Substitutions in a minibinder against Zymomonas dihydroneopterin aldolase

The site on Zymomonas dihydroneopterin aldolase posed a mixed chemical problem. Nonpolar side chains lay among acidic and basic ones on its helices, while adjoining loops offered backbone groups and an aromatic ring. A binder had to cover the nonpolar surface without leaving polar groups buried and unpaired.

Target sequence: MSDTIFRPESARGLIPDHLQPTTYVLHVEDLMLMAAIGFHSHELDKRQRVLVNLDIELEKAVLPTNDDINADFWNYDYIHQTLSELVEKRRFNLQETLAQEIYDLIAARAHVRRIKVFVRKPDAYQDCQSVGVSLSNFPN

Starting minibinder, 89 residues: MSIKERNVAIFKAILKEALELIEKGENVKKEFLQMREANVQMVDEHKAKIKELKGKDEEKYKEVHEDAKEGEKELSKIAIDFVVKAHEN

Here is the predicted structure of the unmutated complex.
């Protein structure tokens, strides 16, 4: 230590290797979409709130190495734009179908390792906060 | 041709093949993988070009950033069409 100055590895770092992060996960919490979803008669001709929660593990190698705007396509604007376009394009009977289509759209993108999608309808019933479904390939 | 133009043409060709297979009732897992691989290629090409140009040619650097943004918008639209059609019965 006395003869050694701090030397970051290739990307930079102030901390020892065993304290370095090993995962890079993007979180989106309660992204609200107005979706045409549901198969009950009162749902067929109007939109309702759907809340989307995403955990997206990316390859750690794409973690930004400086505070610069690179071509970072894993930002909120991309996610918001894509999911908004999806729900405007079609009607869904089931939350499972919407969740799977969101999952597949994220799976189509570069550098994705793991995906969790949790879709919920907060306005569906008066006697619970929401009803929803999740799809995930994160380990338990 | 720009990085976007070349790769969007590839995306569109993959979508066309996938739609034909779906109409025949065939699966499109191979075509989905091809689309994902093409997306990885486009992203990597843009990042490499942006890194090359940063601090050296500000006008071209901005041009490639805009090309990347436009490419992401085109990819989004193509991917939505693919996924929506693949999940229709």
């Amino acid at each position: 230590m006395s003869d050694t100055i701090f030397r970051p590895e290739s990307a930079r770092g102030l901390i020892p290797d065993h304290l370095q992060p090993t995962t890079y996960v993007l979180h989106v919490e309660d992204l609200m979409l107005m979706a045409a979803i549901g198969f009950h008669s009162h749902e067929l001709d109007k939109r309702q709130r759907v809340l989307v929660n995403l955990d997206i593990e990316l390859e750690k190698a794409v973690l930004p190495t400086n505070d610069d705007i690179n071509a970072d396509f894993w930002n909120y604007d991309y996610i918001h734009q894509t999911l908004s376009e999806l729900v405007e394009k079609r009607r869904f009977n089931l939350q499972e179908t919407l969740a799977q289509e969101i999952y597949d759209l994220i799976a189509a993108r570069a550098h994705v390792r793991r995906i969790k999608v949790f879709v919920r309808k907060p306005d569906a019933y008066q006697d619970c906060q929401s009803v929803g479904v999740s799809l995930s390939n994160f380990p338990n | 041709m720009s990085i976007k133009e070349r790769n969007v043409a590839i995306f569109k060709a993959i979508l066309k093949e996938a739609l034909e297979l779906i109409e025949k009732g065939e699966n499109v897992k191979k075509e989905f993988l091809q689309m994902r691989e093409a997306n990885v290629q486009m992203v990597d090409e843009h990042k490499a070009k942006i890194k090359e140009l940063k601090g050296k040619d500000e006008e071209k650097y901005k041009e490639v950033h805009e090309d990347a943004k436009e490419g992401e918008k085109e990819l989004s639209k193509i991917a939505i069409d693919f996924v929506v059609k693949a999940h229709e019965n």

Nothing was measured in a laboratory: the structures were predicted, and each effect was judged from the computed interface. The binder met the target mainly through its second and third helices. Each variant carried substitutions in the best binder so far, the incumbent, and was compared with it.

1. R36F and N39K changed the binder's second helix, where R36 had hydrogen-bonded to the backbone of target A107 and V112, and N39 to that of target A108. Where these substitutions were made, predicted affinity fell steeply, and the starting design remained the incumbent. The variant could not be placed reliably on the target. A phenyl ring cannot donate arginine's hydrogen bonds, a plausible cause, although the lysine may also have contributed.

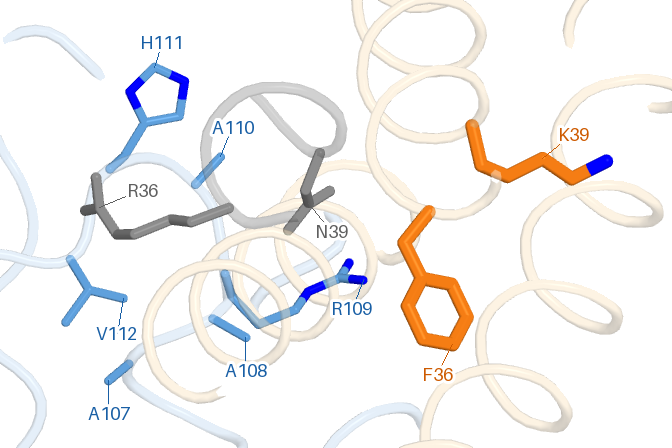
R36F and N39K laid onto the earlier design's pose near target A107 to V112, with old side chains gray, new ones orange and target residues blue. Throughout, dashed lines are the polar contacts of just the one model drawn; the text follows the consensus of the predictions, so the two can differ.

2. L75V and V83T altered the third helix. Binder L75 had grazed target R109, and V83 had rested against target E101, D104 and L105. For this binder, the pair was predicted to hinder binding and was dropped. V75 had no steady partner and T83 lost target D104, though binder K77 reached target E85. A shorter side chain at 75 and a more polar one at 83 may have weakened nonpolar packing.

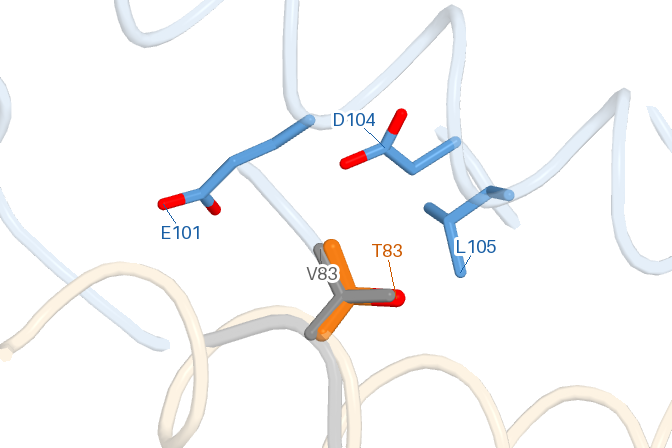
V83T beside target E101, D104 and L105.

3. R36P and V43L replaced the backbone-binding arginine and a valine that had lain against target F73 and A110. In this variant, modelled recognition of the target was far poorer, and the incumbent stood. No trustworthy bound arrangement emerged. Proline cannot supply arginine's hydrogen bonds and tends to disrupt helices, making it the likelier culprit, though it was not tested alone.

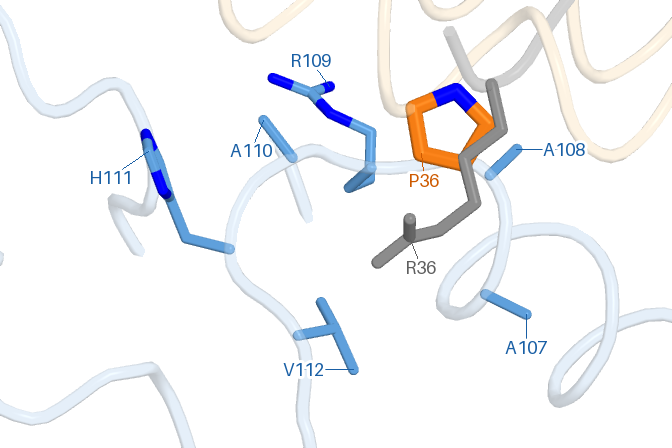
R36P with target residues A107 to V112.

4. H65W and I80R changed third-helix residues that had touched, respectively, target N70 and the patch of target T82, E85, K89 and L105. The computed verdict was strongly destabilizing for binding, and neither was kept. W65 added a hydrogen bond to the target N70 backbone. R80 formed a salt bridge with target E85 but approached the like charge of target K89, while binder S76 and V84 lost their links to target T82 and R90. Arginine's bulk and charge may have unsettled this stretch.

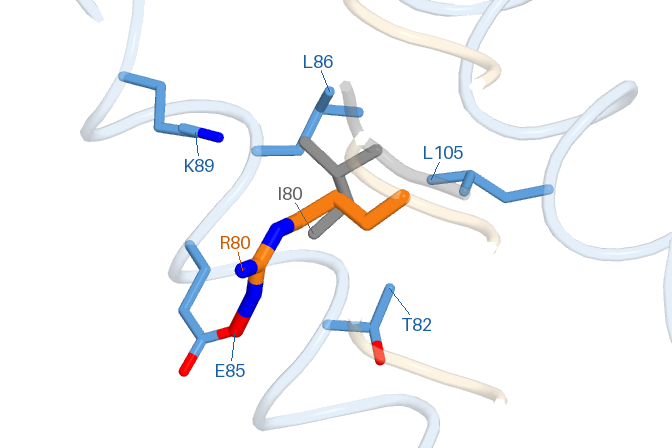
I80R among target T82, E85, L86, K89 and L105.

5. F32I and N39S shrank two second-helix residues. F32 had covered target A107 and A108, and N39 had bonded to the latter's backbone. In this binder, the pair was predicted to reduce binding greatly and was rejected. Its position on the target was too uncertain for contacts to be read. The smaller side chains may have failed to reach the target's alanines.

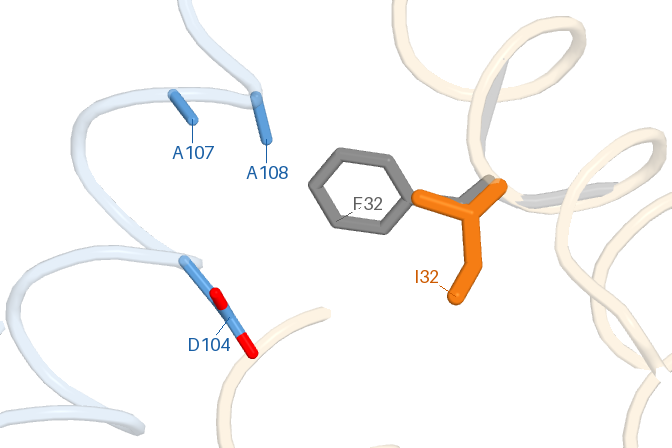
F32I laid onto the earlier design's pose, with target D104, A107 and A108.

6. D44S and E72Q removed two binder charges. D44 had only brushed target H111, and E72 target F73 and R109. With these substitutions, predicted affinity was roughly preserved, and the incumbent stayed. S44 made no lasting contact, whereas Q72 hydrogen-bonded to target R109 and joined binder K69 against target Y78. Neither charge appeared essential, unless opposing effects had cancelled.

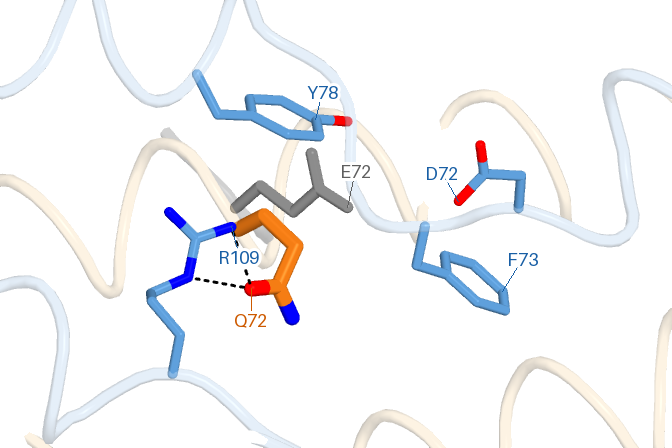
E72Q near target D72, F73, Y78 and R109.

7. N39H and V40T changed second-helix neighbours, of which N39 had bonded to the target A108 backbone and V40 had leaned on target A110. For this binder, the pair was predicted to help binding, and the variant became the incumbent. H39 lay against target R109 and A110 and hydrogen-bonded to the A110 backbone, while T40 only skimmed target A110 and H111. Binder R36 gained a bond to the target R109 backbone. A ring able both to pack and to hydrogen-bond probably suited this loop, but threonine's share was not separated.

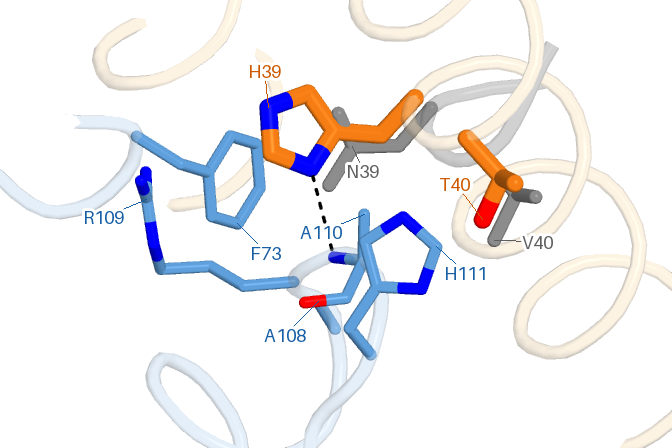
N39H and V40T with target F73 and A108 to H111.

8. S76L and H87R altered the third helix. S76 had touched target Y78 and hydrogen-bonded to target T82, while H87 had touched target Q100 and E101 and bonded to target D104. In this variant, predicted recognition was poorer, so it was set aside. L76 met target Y78, Q81 and T82, R87 formed a salt bridge with target D104, and binder I80 lost target T82. The new contacts apparently did not repay the loss of serine's hydroxyl or histidine's compact fit.

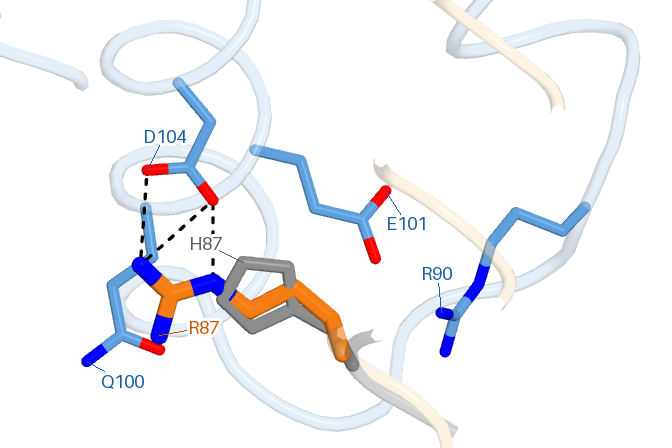
H87R beside target R90, Q100, E101 and D104.

9. F32Y and D81W replaced a ring lying on target D104, A107 and A108 and an aspartate salt-bridged to target K89. The change was computed to be strongly destabilizing for binding and was not retained. Y32 hydrogen-bonded to the backbone of target D104 and A108, and binder H65 to that of target N70, but W81 scarcely reached target K89. The lost charge pair, or the cost of burying a hydroxyl, may have outweighed those bonds.

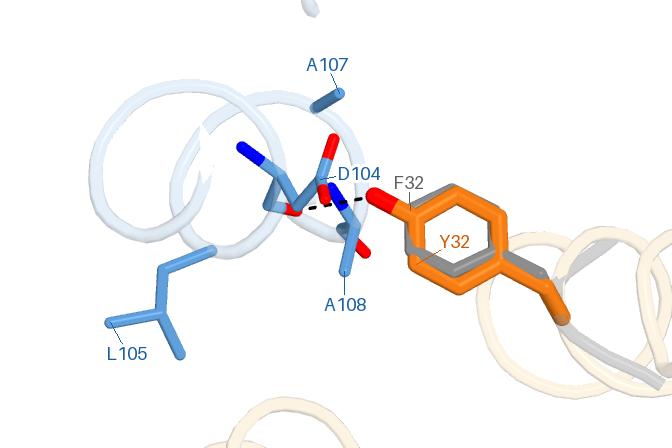
F32Y with target D104, L105, A107 and A108.

10. V43L and E72G changed a valine resting on target F73 and a glutamate that, in this incumbent, formed a salt bridge with target R109. In this binder, the pair did not appreciably alter predicted binding and was not adopted. L43 still met target F73, G72 hardly reached the target, and binder S76 lost target Y78. The salt bridge seemed dispensable, and the tolerance of leucine pointed further toward proline as the trouble in variant 3.

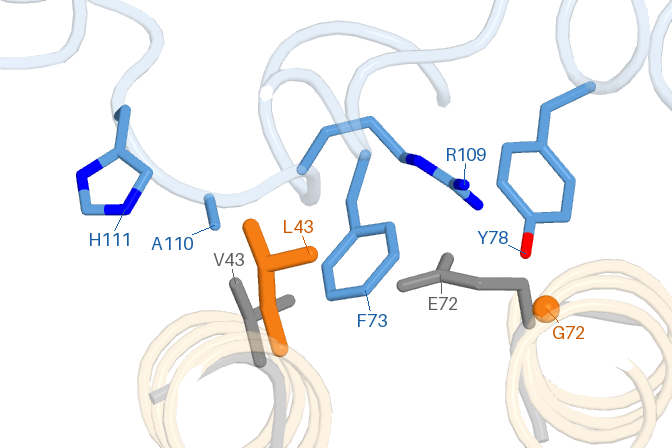
V43L and E72G near target F73, Y78, R109, A110 and H111.

11. H39K and Y61R replaced the histidine on target R109 and A110 and a third-helix tyrosine hydrogen-bonded to target N70. Where these substitutions were made, predicted affinity slipped, and the incumbent held. R61 formed a salt bridge with target D68, but K39 lost the backbone bond and brought positive charge beside target R109. Binder R36 also lost its bond to that residue's backbone. Repulsion at the loop was a likely contributor.

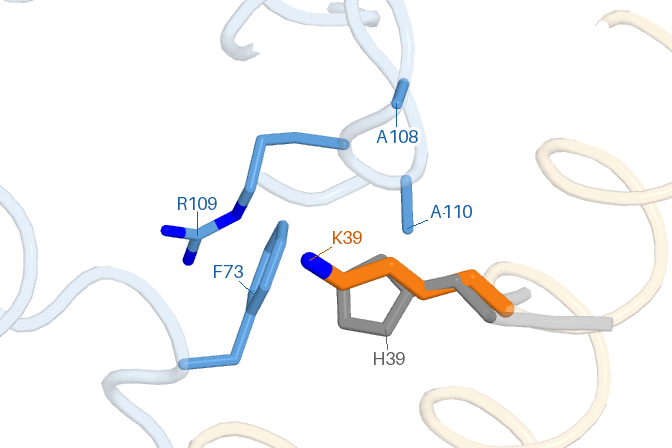
H39K beside target F73, A108, R109 and A110.

12. R36Y and Y61T removed side chains that had hydrogen-bonded, respectively, to the backbone of target A107, R109 and V112 and to target N70. For this binder, the pair was expected to hinder binding severely and was discarded. Y36 lay along target A108, R109 and A110 without those bonds, and T61 only grazed target N70. Packing seemed a poor replacement for arginine's hydrogen bonding, although the loss at 61 may have mattered too.

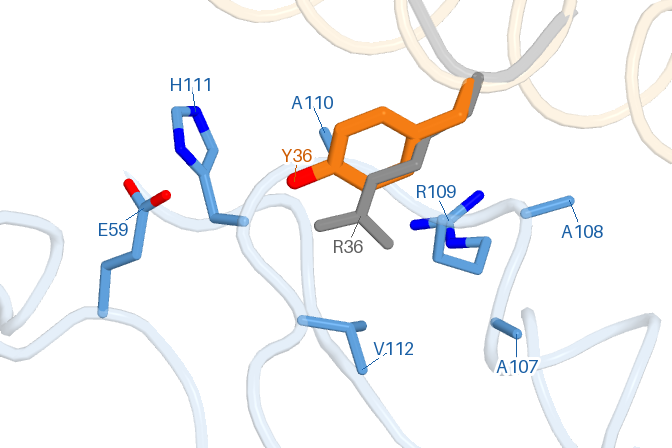
R36Y with target E59 and A107 to V112.

13. R36W and I80Q replaced the same loop-binding arginine and the isoleucine seated among target T82, E85, K89 and L105. In this variant, computed recognition was far poorer, leaving the incumbent in place. The prediction gave no dependable placement. Tryptophan probably could not reproduce arginine's backbone bonds, and glutamine may have been too polar to lie on target L105.

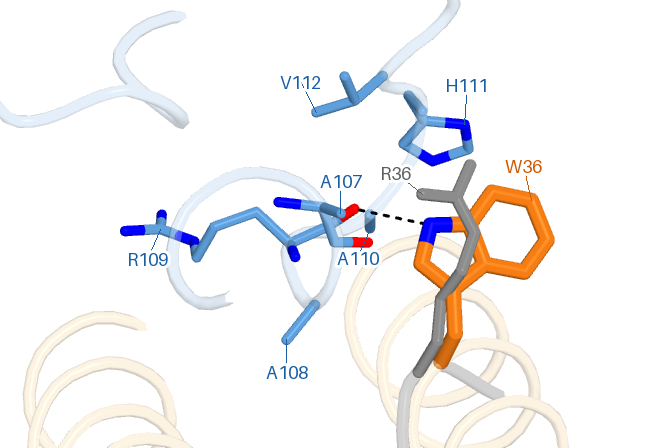
R36W near target residues A107 to V112.

14. V84F and H87Y enlarged residues near the binder's C terminus. V84 had contacted target K89 and R90, and H87 target Q100, E101 and D104. The predicted verdict was heavily destabilizing for binding, and both were dropped. F84 kept valine's partners, Y87 still hydrogen-bonded to target D104, and binder Y61 gained a bond to target D68. The contacts did not explain the loss, though crowding was possible.

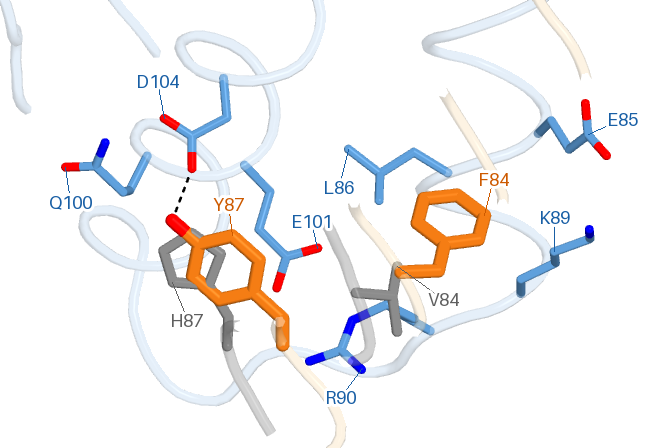
H87Y and V84F with target K89, R90, Q100, E101 and D104.

15. H39E and V84F changed the histidine bonded to the target A110 backbone and the valine against target K89 and R90. In this binder, the pair sharply reduced modelled binding and was not carried forward. E39 formed a salt bridge with target R109 but lost the backbone bond, F84 kept the same neighbours, and binder R36 no longer lay against target A108. Complementary charge was apparently not enough, although V84F, shared with variant 14, could have caused much of the decline.

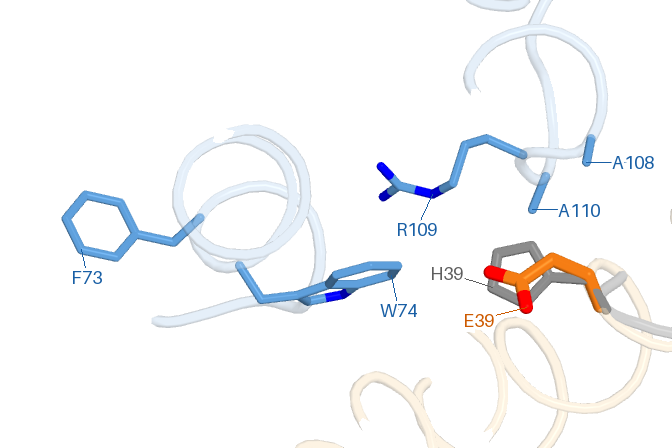
H39E beside target F73, W74, A108, R109 and A110.

16. K51E in the second helix and L75F in the third replaced residues with no steady target contact. Where these substitutions were made, predicted affinity climbed, and this variant became the incumbent. E51 still had no target partner, but F75 reached target A108. Binder T40 settled against target A110, while binder S76 lost target Y78. The ring plausibly filled space over the alanine, though an indirect effect of the charge reversal could not be excluded.

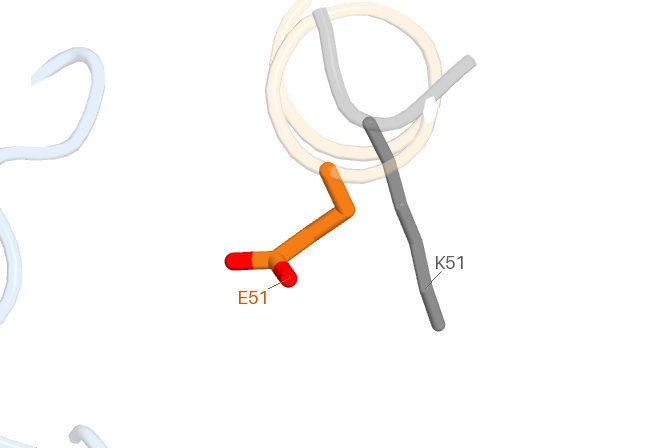
K51E, with no target residue close enough to be drawn.

17. I80V and V83I exchanged branched side chains. I80 had touched target T82, E85, K89 and L105, and V83 target E101, D104 and L105. For this binder, the exchange was predicted to be about neutral, so the incumbent remained. V80 traded target T82 for L86, I83 kept the same partners, and the backbone of binder K73 and K77 bonded to target Q81 and E85. Both positions seemed to tolerate small aliphatic changes, at least together.

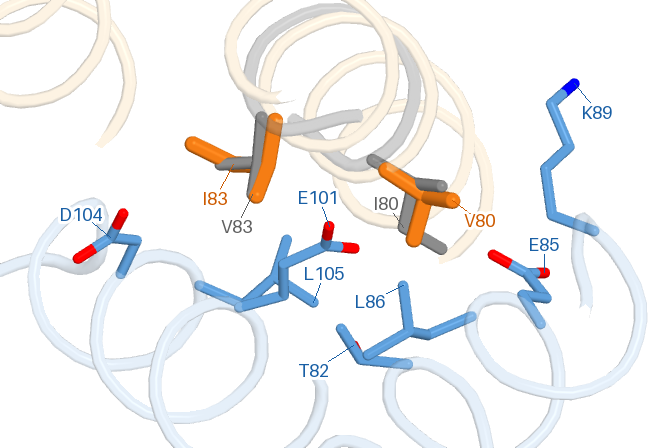
I80V and V83I among target T82, E85, L86, K89, E101, D104 and L105.

18. V43I and I80Y enlarged the valine on target F73 and A110 and the isoleucine on target T82, E85, K89 and L105. In this variant, predicted recognition was poorer, and it was rejected. I43 retained only target F73, and Y80 gained target L86 but lost T82 and K89. Binder T40, D44 and F75 lost their contacts with target A110, H111 and A108, respectively, while other contacts formed. The added bulk may have shifted the binder across the site.

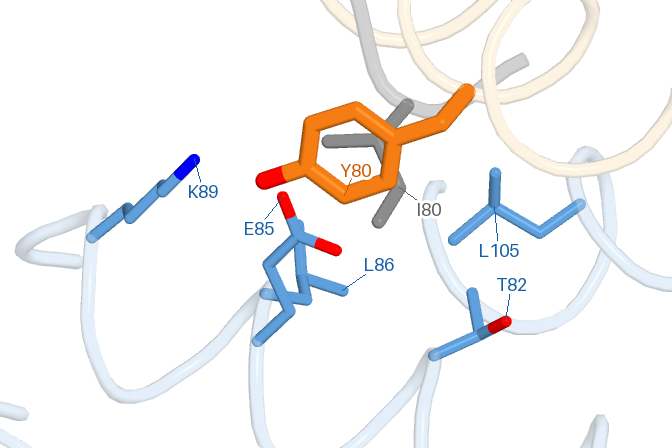
I80Y with target T82, E85, L86, K89 and L105.

The best design overall was variant 16, carrying N39H, V40T, K51E and L75F. Its predicted binding ranked far above that of the start, and its interface was modelled with confidence.

Final sequence: MSIKERNVAIFKAILKEALELIEKGENVKKEFLQMREAHTQMVDEHKAKIEELKGKDEEKYKEVHEDAKEGEKEFSKIAIDFVVKAHEN

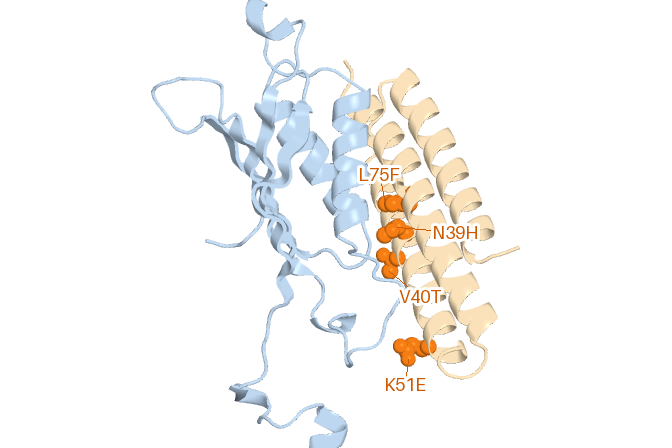
The whole final complex, with the target pale blue, the binder pale orange and side chains that differ from the start as orange spheres.

On the binder's second helix, the predictions favored side chains that hydrogen-bonded to the target backbone from A107 to V112: arginine at 36 and histidine at 39, the latter alongside threonine at 40. Around them, they favored phenylalanine at binder 32 and 75 over the target's alanines, and a modest aliphatic residue at 43 against target F73. Along the third helix, they favored serine at 76 for target T82, compact branched nonpolar residues at 80, 83 and 84, aspartate at 81 for target K89, and histidine at 87 for target D104. The binder's charges at 44 and 72 appeared optional.

Because substitutions came in pairs, each preference remained an inference. With that limit, the predictions argued against aromatic residues or proline at binder 36, either charge at 39, isoleucine or tyrosine at 32, loss of the acid at 81, and bulky or polar replacements in the cluster of 80, 83 and 84, even where these offered a new salt bridge.